# Reading a nanobody interface on a Cohnella DUF6881 protein

The target is a DUF6881 domain-containing protein from Cohnella, and the sequence may cover only one domain of it. The binder is a nanobody of 121 residues.

Target sequence: MFIKVIWFHQFVEEPVLLYSELDCERYEIRKIEFFRNNKVGFASEEIECADTALGSQPVPKLTEINKNNEFYGIEISKDEFEVIWKDTLDKLK

Starting binder sequence: QVQLVESGGGSVQAGGSLRLSCAASGVLSNIYGMGWFRQAPGKQREFVAAINLETGTTYYADSVKGRFTITRDNAKNTMYLQMDSLKPEDTAVYYCNAKLSPFSSPKSGYWGQGTQVTVSS

In silico complex, binder last:
Amino acid sequence: MFIKVIWFHQFVEEPVLLYSELDCERYEIRKIEFFRNNKVGFASEEIECADTALGSQPVPKLTEINKNNEFYGIEISKDEFEVIWKDTLDKLK
Amino acid sequence: QVQLVESGGGSVQAGGSLRLSCAASGVLSNIYGMGWFRQAPGKQREFVAAINLETGTTYYADSVKGRFTITRDNAKNTMYLQMDSLKPEDTAVYYCNAKLSPFSSPKSGYWGQGTQVTVSS
């Protein structure tokens, strides 16, 4: 399952846009975090970049996430996630 | 803006128990969850337990399930970790942590200074 979440906040060190791949129990398999200063972090089981790492807790369902106006989350296709994932890795080379 | 203060660490024989406390103060309205991480010498910091502050749902690392219990006292803004049946491999510095979202990376959020737990065989 692949999701995109926009997070509206004023914190300096938290991401504003998140892309996540989740397993069947909603644990993170891959994630990409975009920050205010064009900083990008990403993580998978094999690699981590910046301060981004896979969480140890399941990600709530989108219906629960979207109850808080702070967040706007949607399900996305695998193809959309893969494009963002590849672009992120290529820009760091 | 948020301060976390751990207490209750110490030394204990294998099979013993300890109770850690984490008192939170400051601007607490943005805290999504609280939890415990630990770090042994030469190892990466690892997740131990967490609690969602809205729902009360708890989560545990497999290595501590059935032995550790996380609870909280909303009136005192204090989180507790009851550690039973302690093993030498539980020896570590234990850190209290507060997260701002369910998406926060393990390294993000507010952190306490840590409290040492030492379990002798």
């Amino acid at each position: 399952m692949f999701i995109k979440v926009i997070w509206f906040h004023q914190f300096v060190e938290e991401p504003v846009l998140l892309y996540s791949e989740l397993d069947c129990e909603r644990y993170e398999i891959r994630k990409i975090e975009f920050f205010r200063n064009n900083k990008v972090g990403f993580a998978s089981e094999e690699i981590e970049c910046a301060d981004t790492a896979l969480g140890s807790q399941p990600v709530p369902k989108l219906t629960e996430i979207n109850k808080n106006n702070e967040f706007y989350g949607i399900e996305i296709s695998k193809d959309e996630f893969e494009v963002i994932w590849k672009d992120t890795l290529d820009k760091l080379k | 803006q948020v301060q976390l203060v751990e207490s209750g660490g110490g030394s204990v024989q294998a099979g013993g128990s300890l109770r850690l406390s984490c008192a939170a103060s400051g601007v607490l309205s943005n805290i999504y969850g609280m939890g415990w991480f630990r770090q042994a010498p030469g190892k990466q910091r690892e997740f131990v337990a967490a609690i969602n502050l809205e729902t009360g749902t708890t989560y545990y690392a497999d290595s501590v399930k059935g032995r550790f219990t996380i609870t909280r006292d909303n009136a005192k803004n204090t989180m507790y970790l009851q550690m039973d049946s302690l093993k030498p491999e539980d020896t570590a510095v234990y850190y209290c942590n507060a997260k701002l979202s369910p998406f926060s990376s393990p390294k993000s959020g507010y952190w306490g200074q840590g409290t040492q737990v030492t379990v002798s065989s």

Structures and outcomes here are all computed, not measured: they are what a structure prediction model expects, and real binding may differ. Both chains are numbered sequentially as shown.

## The site on the target

What does the binder face? Strand residues of the target, including W7, V5, L18 and F71, offer a largely hydrophobic surface. Beside them lie the charged K31 and E33, and a loop running from E48 to P60.

How does the starting design meet it? Mostly through CDR3. The binder's L100 sits against W7, F11 and E14, and its F103 against V5, L18, V59, I65 and F71. S105 hydrogen-bonds to E33, while P106 lies on A53, L54 and G55. From CDR1, N30 touches F11; from CDR2, Y59 covers Q57 and P58.

## CDR3 over the hydrophobic strands

Does combining A50V, S101G, P102W and S108D impair binding of this binder to the target? Yes, a severe loss is predicted, and the baseline stays. Binder S101 had rested on the target's W7 and F71, and P102 on P60, while A50 and S108 made only slight contact with Q57 and E14. The variant has no reliable modelled placement, so its new contacts cannot be read. Tryptophan is far bulkier than proline, which may be part of the trouble.

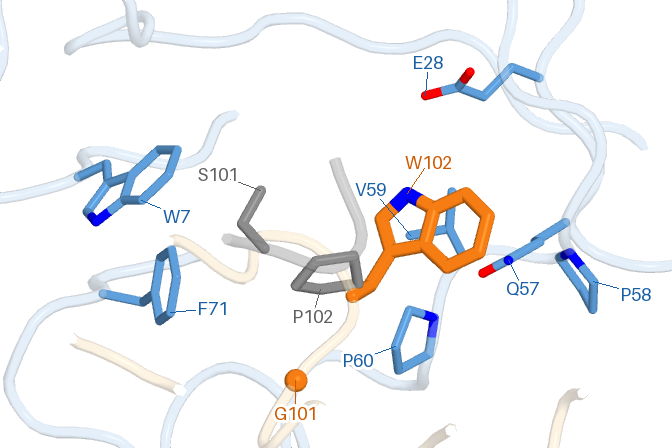
P102W and S101G near target residues W7, P60 and F71, with the old side chains gray, the new ones orange and the target's residues blue. Throughout, dashed lines are the polar contacts of just the one model drawn; the description keeps to bonds found in a majority of the models.

If we introduced L100P and S108Y, should we expect the binder to improve? No, expect a steep decline; the baseline is unchanged. Binder L100 had covered the target's W7, F11 and E14, and S108 had grazed E14. Again the variant cannot be placed reliably. Proline offers less hydrophobic surface than leucine, a possible reason.

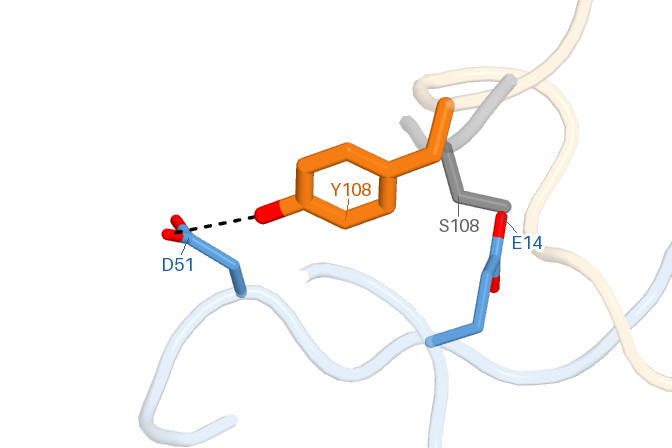
S108Y near target residues E14 and D51.

## CDR1 joins the CDR3 tip

Is it true, as my colleague thinks, that the variant with G33Y, F103V and S105N binds the target more poorly than the baseline? I would value your opinion. No, it is predicted to bind far more strongly, and it becomes the new baseline. Y33 now lies on the target's Q57, where glycine had no steady contact. V103 keeps L18 and V59 but gives up V5, I65 and F71. N105 keeps the hydrogen bond to E33 and adds one to the backbone of D51, perhaps because asparagine's side chain is longer than serine's. Nearby, Y32 gains F71 and P102 gains I65. The three substitutions came together, so none can claim the credit.

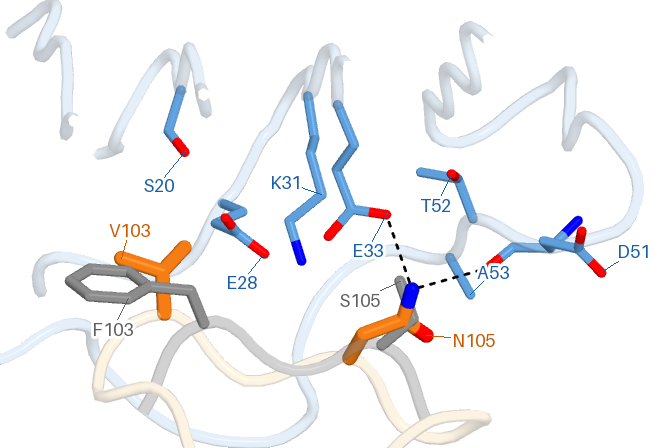
F103V and S105N near target residues K31, E33 and D51.

Should S101A with S104H go into the affinity-maturation round? No; the pair is predicted to undermine binding badly, and the baseline stays. Yet A101 keeps the target's W7 and adds F71, and H104 keeps its backbone hydrogen bond to K31 while gaining G55 and a hydrogen bond to Q57. The visible cost is that binder Y33 loses Q57. That alone hardly explains so large a drop.

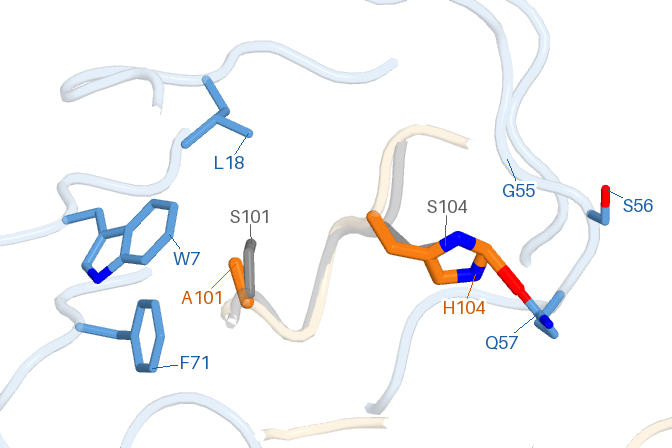
S104H and S101A near target residues W7, G55, Q57 and F71.

Judge the variant with N105G and K107R: does binding to the target drop? Yes, it is predicted to drop sharply, so the baseline holds. N105 had hydrogen-bonded to the target's E33 and to the backbone of D51; G105 only grazes this area, plausibly because glycine has no side chain to bond with. R107 keeps lysine's salt bridge with E48 but loses the hydrogen bond to the backbone of A50 and the contacts with D51 and A53.

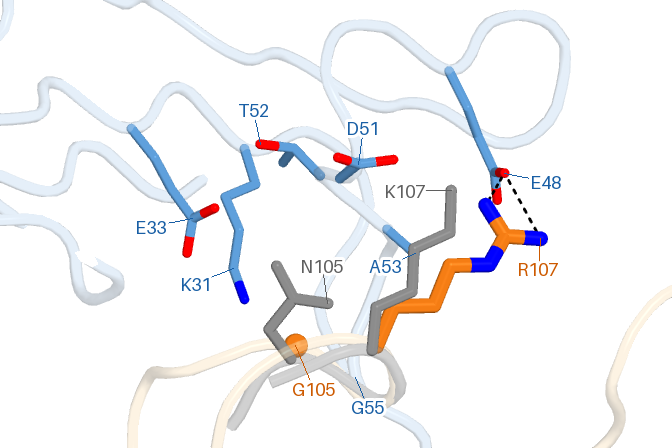
K107R and N105G near target residues E33, E48, D51 and A53.

Does the pair N30H and P106G impair binding? No, it improves binding in the prediction, and this variant is the new baseline. H30 stays on the target's F11, as N30 did; its aromatic ring may suit that phenylalanine better. G106 trades proline's contacts with A53, L54 and G55 for a backbone-to-backbone hydrogen bond with L54. Elsewhere, L100 regains E14 and V103 regains V5, while Y32 loses F71. Which substitution helps is not separable.

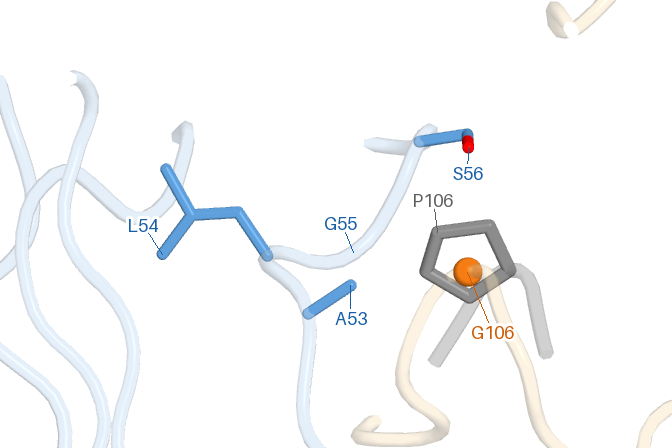
P106G near target residues A53, L54 and G55.

If we introduced N105H and S108H, should we expect an improvement? No, expect a large decline, with the baseline kept. H108 gains a hydrogen bond to the backbone of the target's E13, plus contacts with F35 and D51. H105, however, touches only G55, having lost the hydrogen bonds to E33 and the D51 backbone. Those lost polar contacts may outweigh the gains.

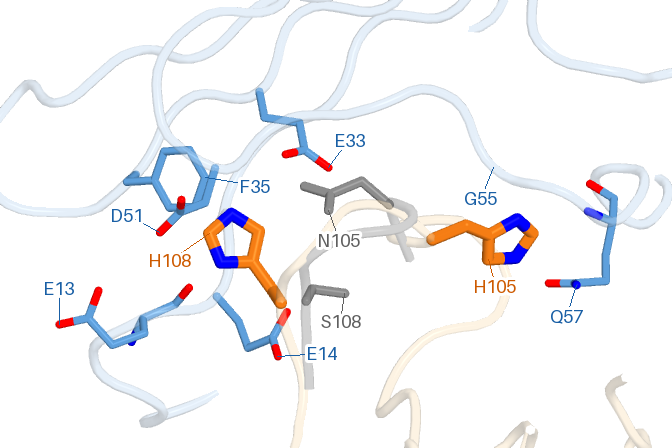
N105H and S108H near target residues E13, E33, F35, D51 and G55.

Would you agree with my colleague that S101Y plus S108D binds the target more poorly than the baseline? Yes, your colleague's view matches the prediction: binding is much weaker, and the baseline stays. Binder S101 had sat on the target's W7 and F71, with S108 just brushing E14. The variant has no dependable placement. Tyrosine is much larger than serine and may not fit there.

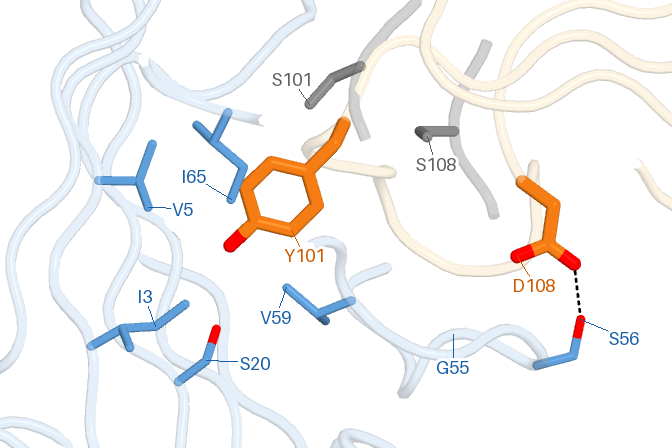
S101Y and S108D near target residues V5, G55, V59 and I65.

## Positions 30, 103 and 105

Should Y33H and Y110W go into the affinity-maturation round? No; they are predicted to weaken binding, though less drastically than many other steps, and the baseline stays. H33 still rests on the target's Q57, and W110 sits more firmly on F11 than Y110 did. G109 even gains a backbone hydrogen bond to E14. The contacts do not explain the loss.

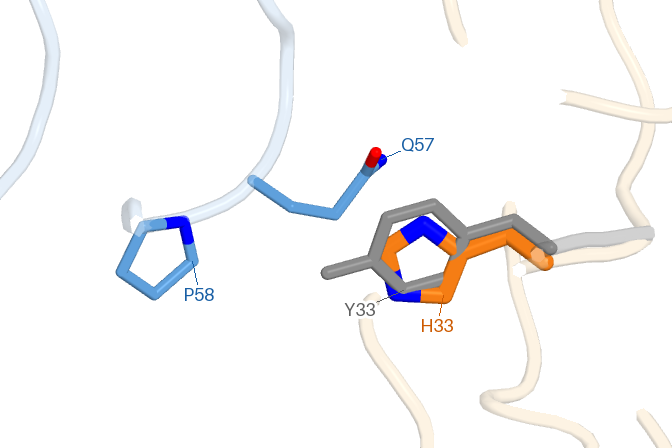
Y33H near target residues Q57 and P58.

Judge H30N together with N105S: does binding drop? Yes, a large drop is predicted, and the baseline is retained. N30 only skims the target's F11 and E70, where H30 had a fuller contact with F11. S105 hydrogen-bonds to the backbones of D51 and A53 but loses E33, perhaps because serine is shorter than asparagine.

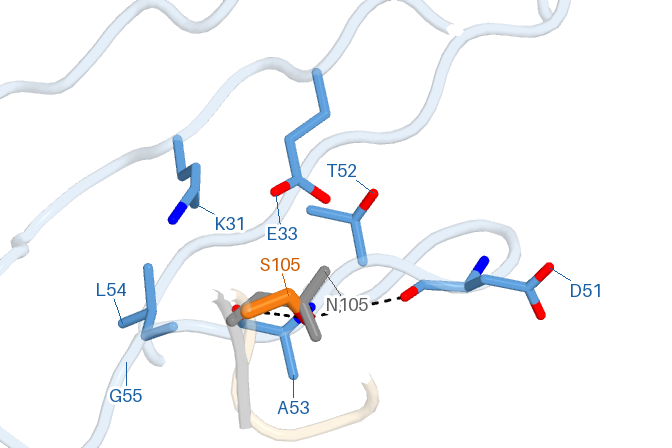
N105S near target residues E33, D51, A53 and L54.

Does the set H30D, V103F, N105S and G106P impair binding? Yes, severely, by the prediction, and the baseline does not move. D30 stays on the target's F11. F103 adds I65 to V5, L18 and V59 but loses the backbone hydrogen bond to K31. P106 contacts A53 in place of the backbone bond with L54. S105 makes only slight contact, so the missing polar bonds to E33 and D51 are a likely part of the cost.

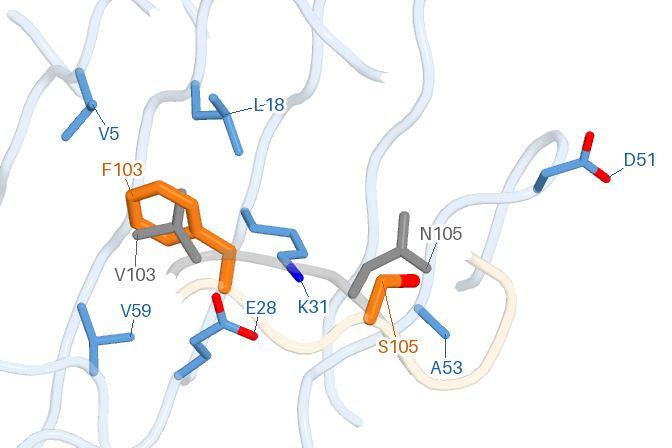
V103F and N105S near target residues V5, L18, K31, D51 and V59.

If we introduced K99L, V103M, S104A and G106P, should we expect the binder to improve? Yes, improvement is expected, and this becomes the new baseline. M103 keeps the target's V5, L18 and V59 and the backbone bond to K31, and adds I3 and S20; methionine's longer side chain probably helps it reach them. A104 gains backbone hydrogen bonds to K31 and G55. P106 settles on A53, giving up the bond with L54. L99, like K99, has no steady contact. Elsewhere, H30 gains a hydrogen bond to E70. The credit is shared among four substitutions.

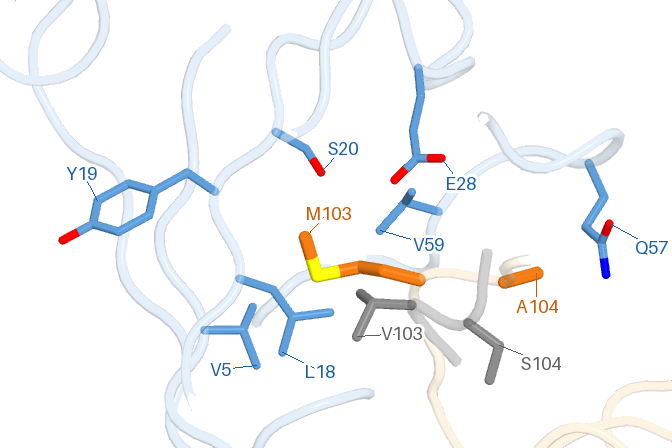
V103M and S104A near target residues V5, L18, S20 and V59.

Is my colleague right that H30D, M103F and N105S together bind more poorly than the baseline? Yes, much more poorly in the prediction, so the baseline stands. D30 keeps the target's F11 but loses E70, and two acidic side chains would be expected to repel. F103 loses I3, S20 and the backbone bond to K31. S105 merely grazes K31, A53 and G55, and A104 loses both backbone bonds.

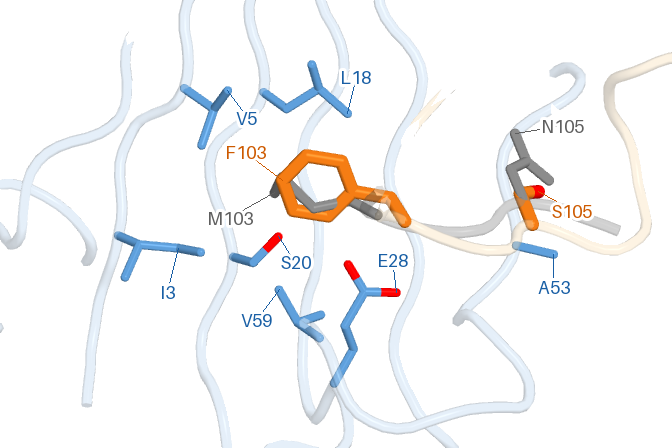
M103F and N105S near target residues I3, V5, L18, S20 and A53.

Should H30N, Y32F and M103F go into the next round? No; a large loss is predicted, and the baseline remains. F32 keeps the target's F71 and adds P60. F103 keeps I3, V5, L18, V59 and the K31 bond, losing only S20. N30 stays on F11 but loses its hydrogen bond to E70, and A104 loses its bonds to K31 and G55. These lost polar contacts may matter more than the ring at 103.

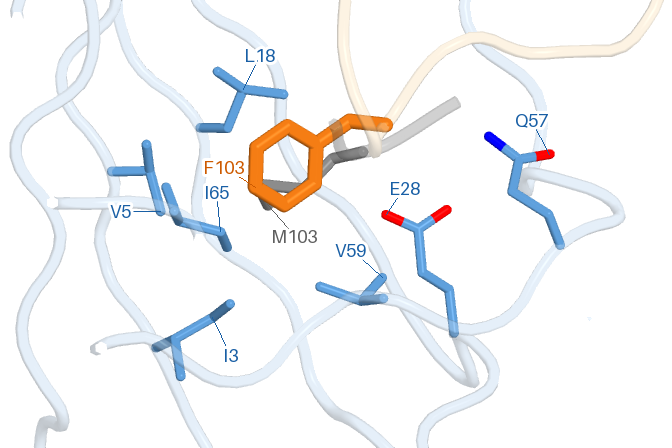
M103F near target residues I3, V5, L18 and V59.

## CDR1, CDR2 and CDR3 together

Judge L100F, P102R and P106T as a set: does binding drop? Yes, steeply, in the prediction, and the baseline is kept. L100 had covered the target's W7, F11 and E14; P102 had met P60, I65 and F71; P106 had met A53. The variant has no trustworthy placement. A charged arginine is a poor match for the hydrophobic surroundings of P102, which may contribute.

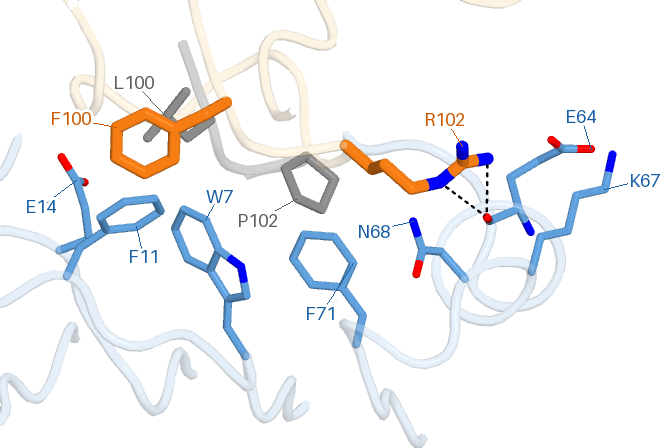
P102R and L100F near target residues W7, F11, E14 and F71.

Does the combination Y32L, Y33F, E54G and S101E impair binding? Yes, a severe loss is predicted, and the baseline holds. Before the change, Y32 rested on the target's F71, Y33 on Q57 and S101 on W7, while E54 in CDR2 hydrogen-bonded to N68. No reliable contacts can be read afterwards. Glycine at 54 has no side chain to replace that bond, one possible cost among several.

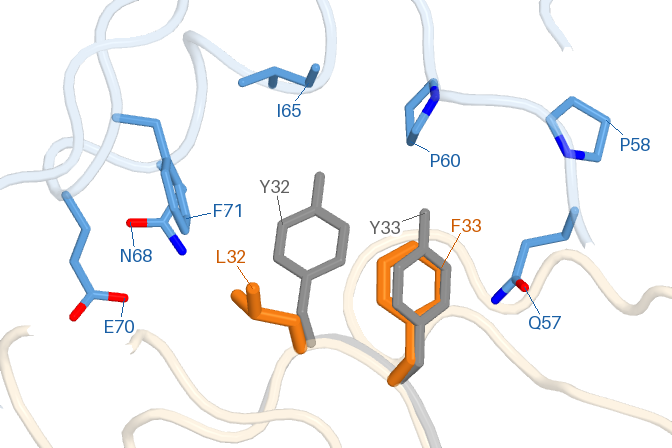
Y33F and Y32L laid onto the earlier design's pose, near target residues Q57, P58, P60 and F71.

If we introduced Y33G and N105S, should we expect a better binder? No, expect a marked decline; the baseline stays. G33 has no steady contact, presumably because it lacks a side chain to cover the target's Q57. S105 keeps A53 but loses its hydrogen bonds to E33 and to the backbones of D51 and A53. H30 also loses E70. New contacts from F47 to Q57 and P58, and a hydrogen bond from T55 to E64, do not make up for this in the prediction.

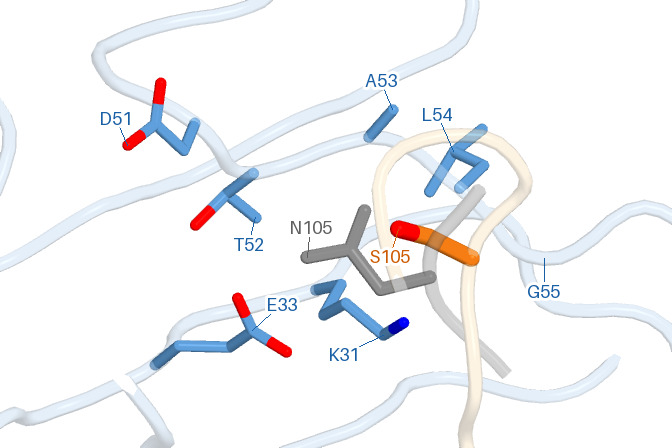
N105S near target residues E33, D51, T52 and A53.

My colleague thinks L100P, P102L, M103F and N105G together bind more poorly than the baseline; is that true? Yes, the prediction agrees, and by a wide margin, so the baseline is unchanged. L100 had covered the target's W7, F11 and E14, P102 had met P60, I65 and F71, and M103 had filled the strand surface around V5 and L18. N105 had bonded to E33 and the backbones of D51 and A53, which glycine cannot do through a side chain. The variant cannot be placed reliably, so the separate effects stay unknown.

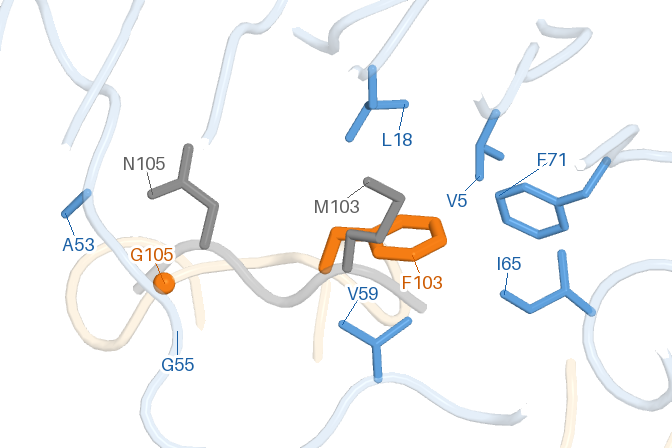
M103F and N105G near target residues V5, L18, A53, G55 and V59.

Which design is the overall best? It is the variant that brought in K99L, V103M, S104A and G106P, predicted to bind far better than the start. Relative to the start it carries N30H, G33Y, K99L, F103M, S104A and S105N; position 106 is proline again.

Final binder sequence: QVQLVESGGGSVQAGGSLRLSCAASGVLSHIYYMGWFRQAPGKQREFVAAINLETGTTYYADSVKGRFTITRDNAKNTMYLQMDSLKPEDTAVYYCNALLSPMANPKSGYWGQGTQVTVSS

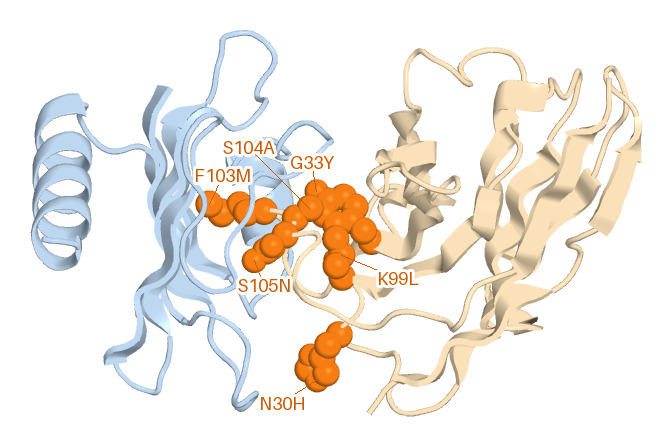
The whole final complex, with the target pale blue, the binder pale orange, and the side chains that differ from the start as orange spheres.

## What this target wants from a binder

Which positions carry the interface? Mainly CDR3, with support from CDR1 and CDR2. Every step changed several residues at once, so these are leanings in the predictions, not isolated effects.

What should fill the hydrophobic surface? The predictions favor leucine at 100, proline at 102 and a flexible aliphatic side chain at 103, with methionine in the best design. Steps that brought phenylalanine back at 103 all fared worse, but always with other changes.

Where does polarity matter? Asparagine at 105 is favored for bonding to the target's E33 and the D51 backbone; serine, glycine and histidine there all came with losses. K107 pairs with E48, and E54 with N68.

What suits CDR1? Histidine at 30, near F11 and E70, and tyrosine at 33, over Q57. Aspartate or asparagine at 30 appeared only in weaker variants.

What should be avoided? Bulk or charge at 101 and 108, and charge at 102, are best left out on this evidence. Position 106 is more forgiving: both proline and glycine occur in improved designs.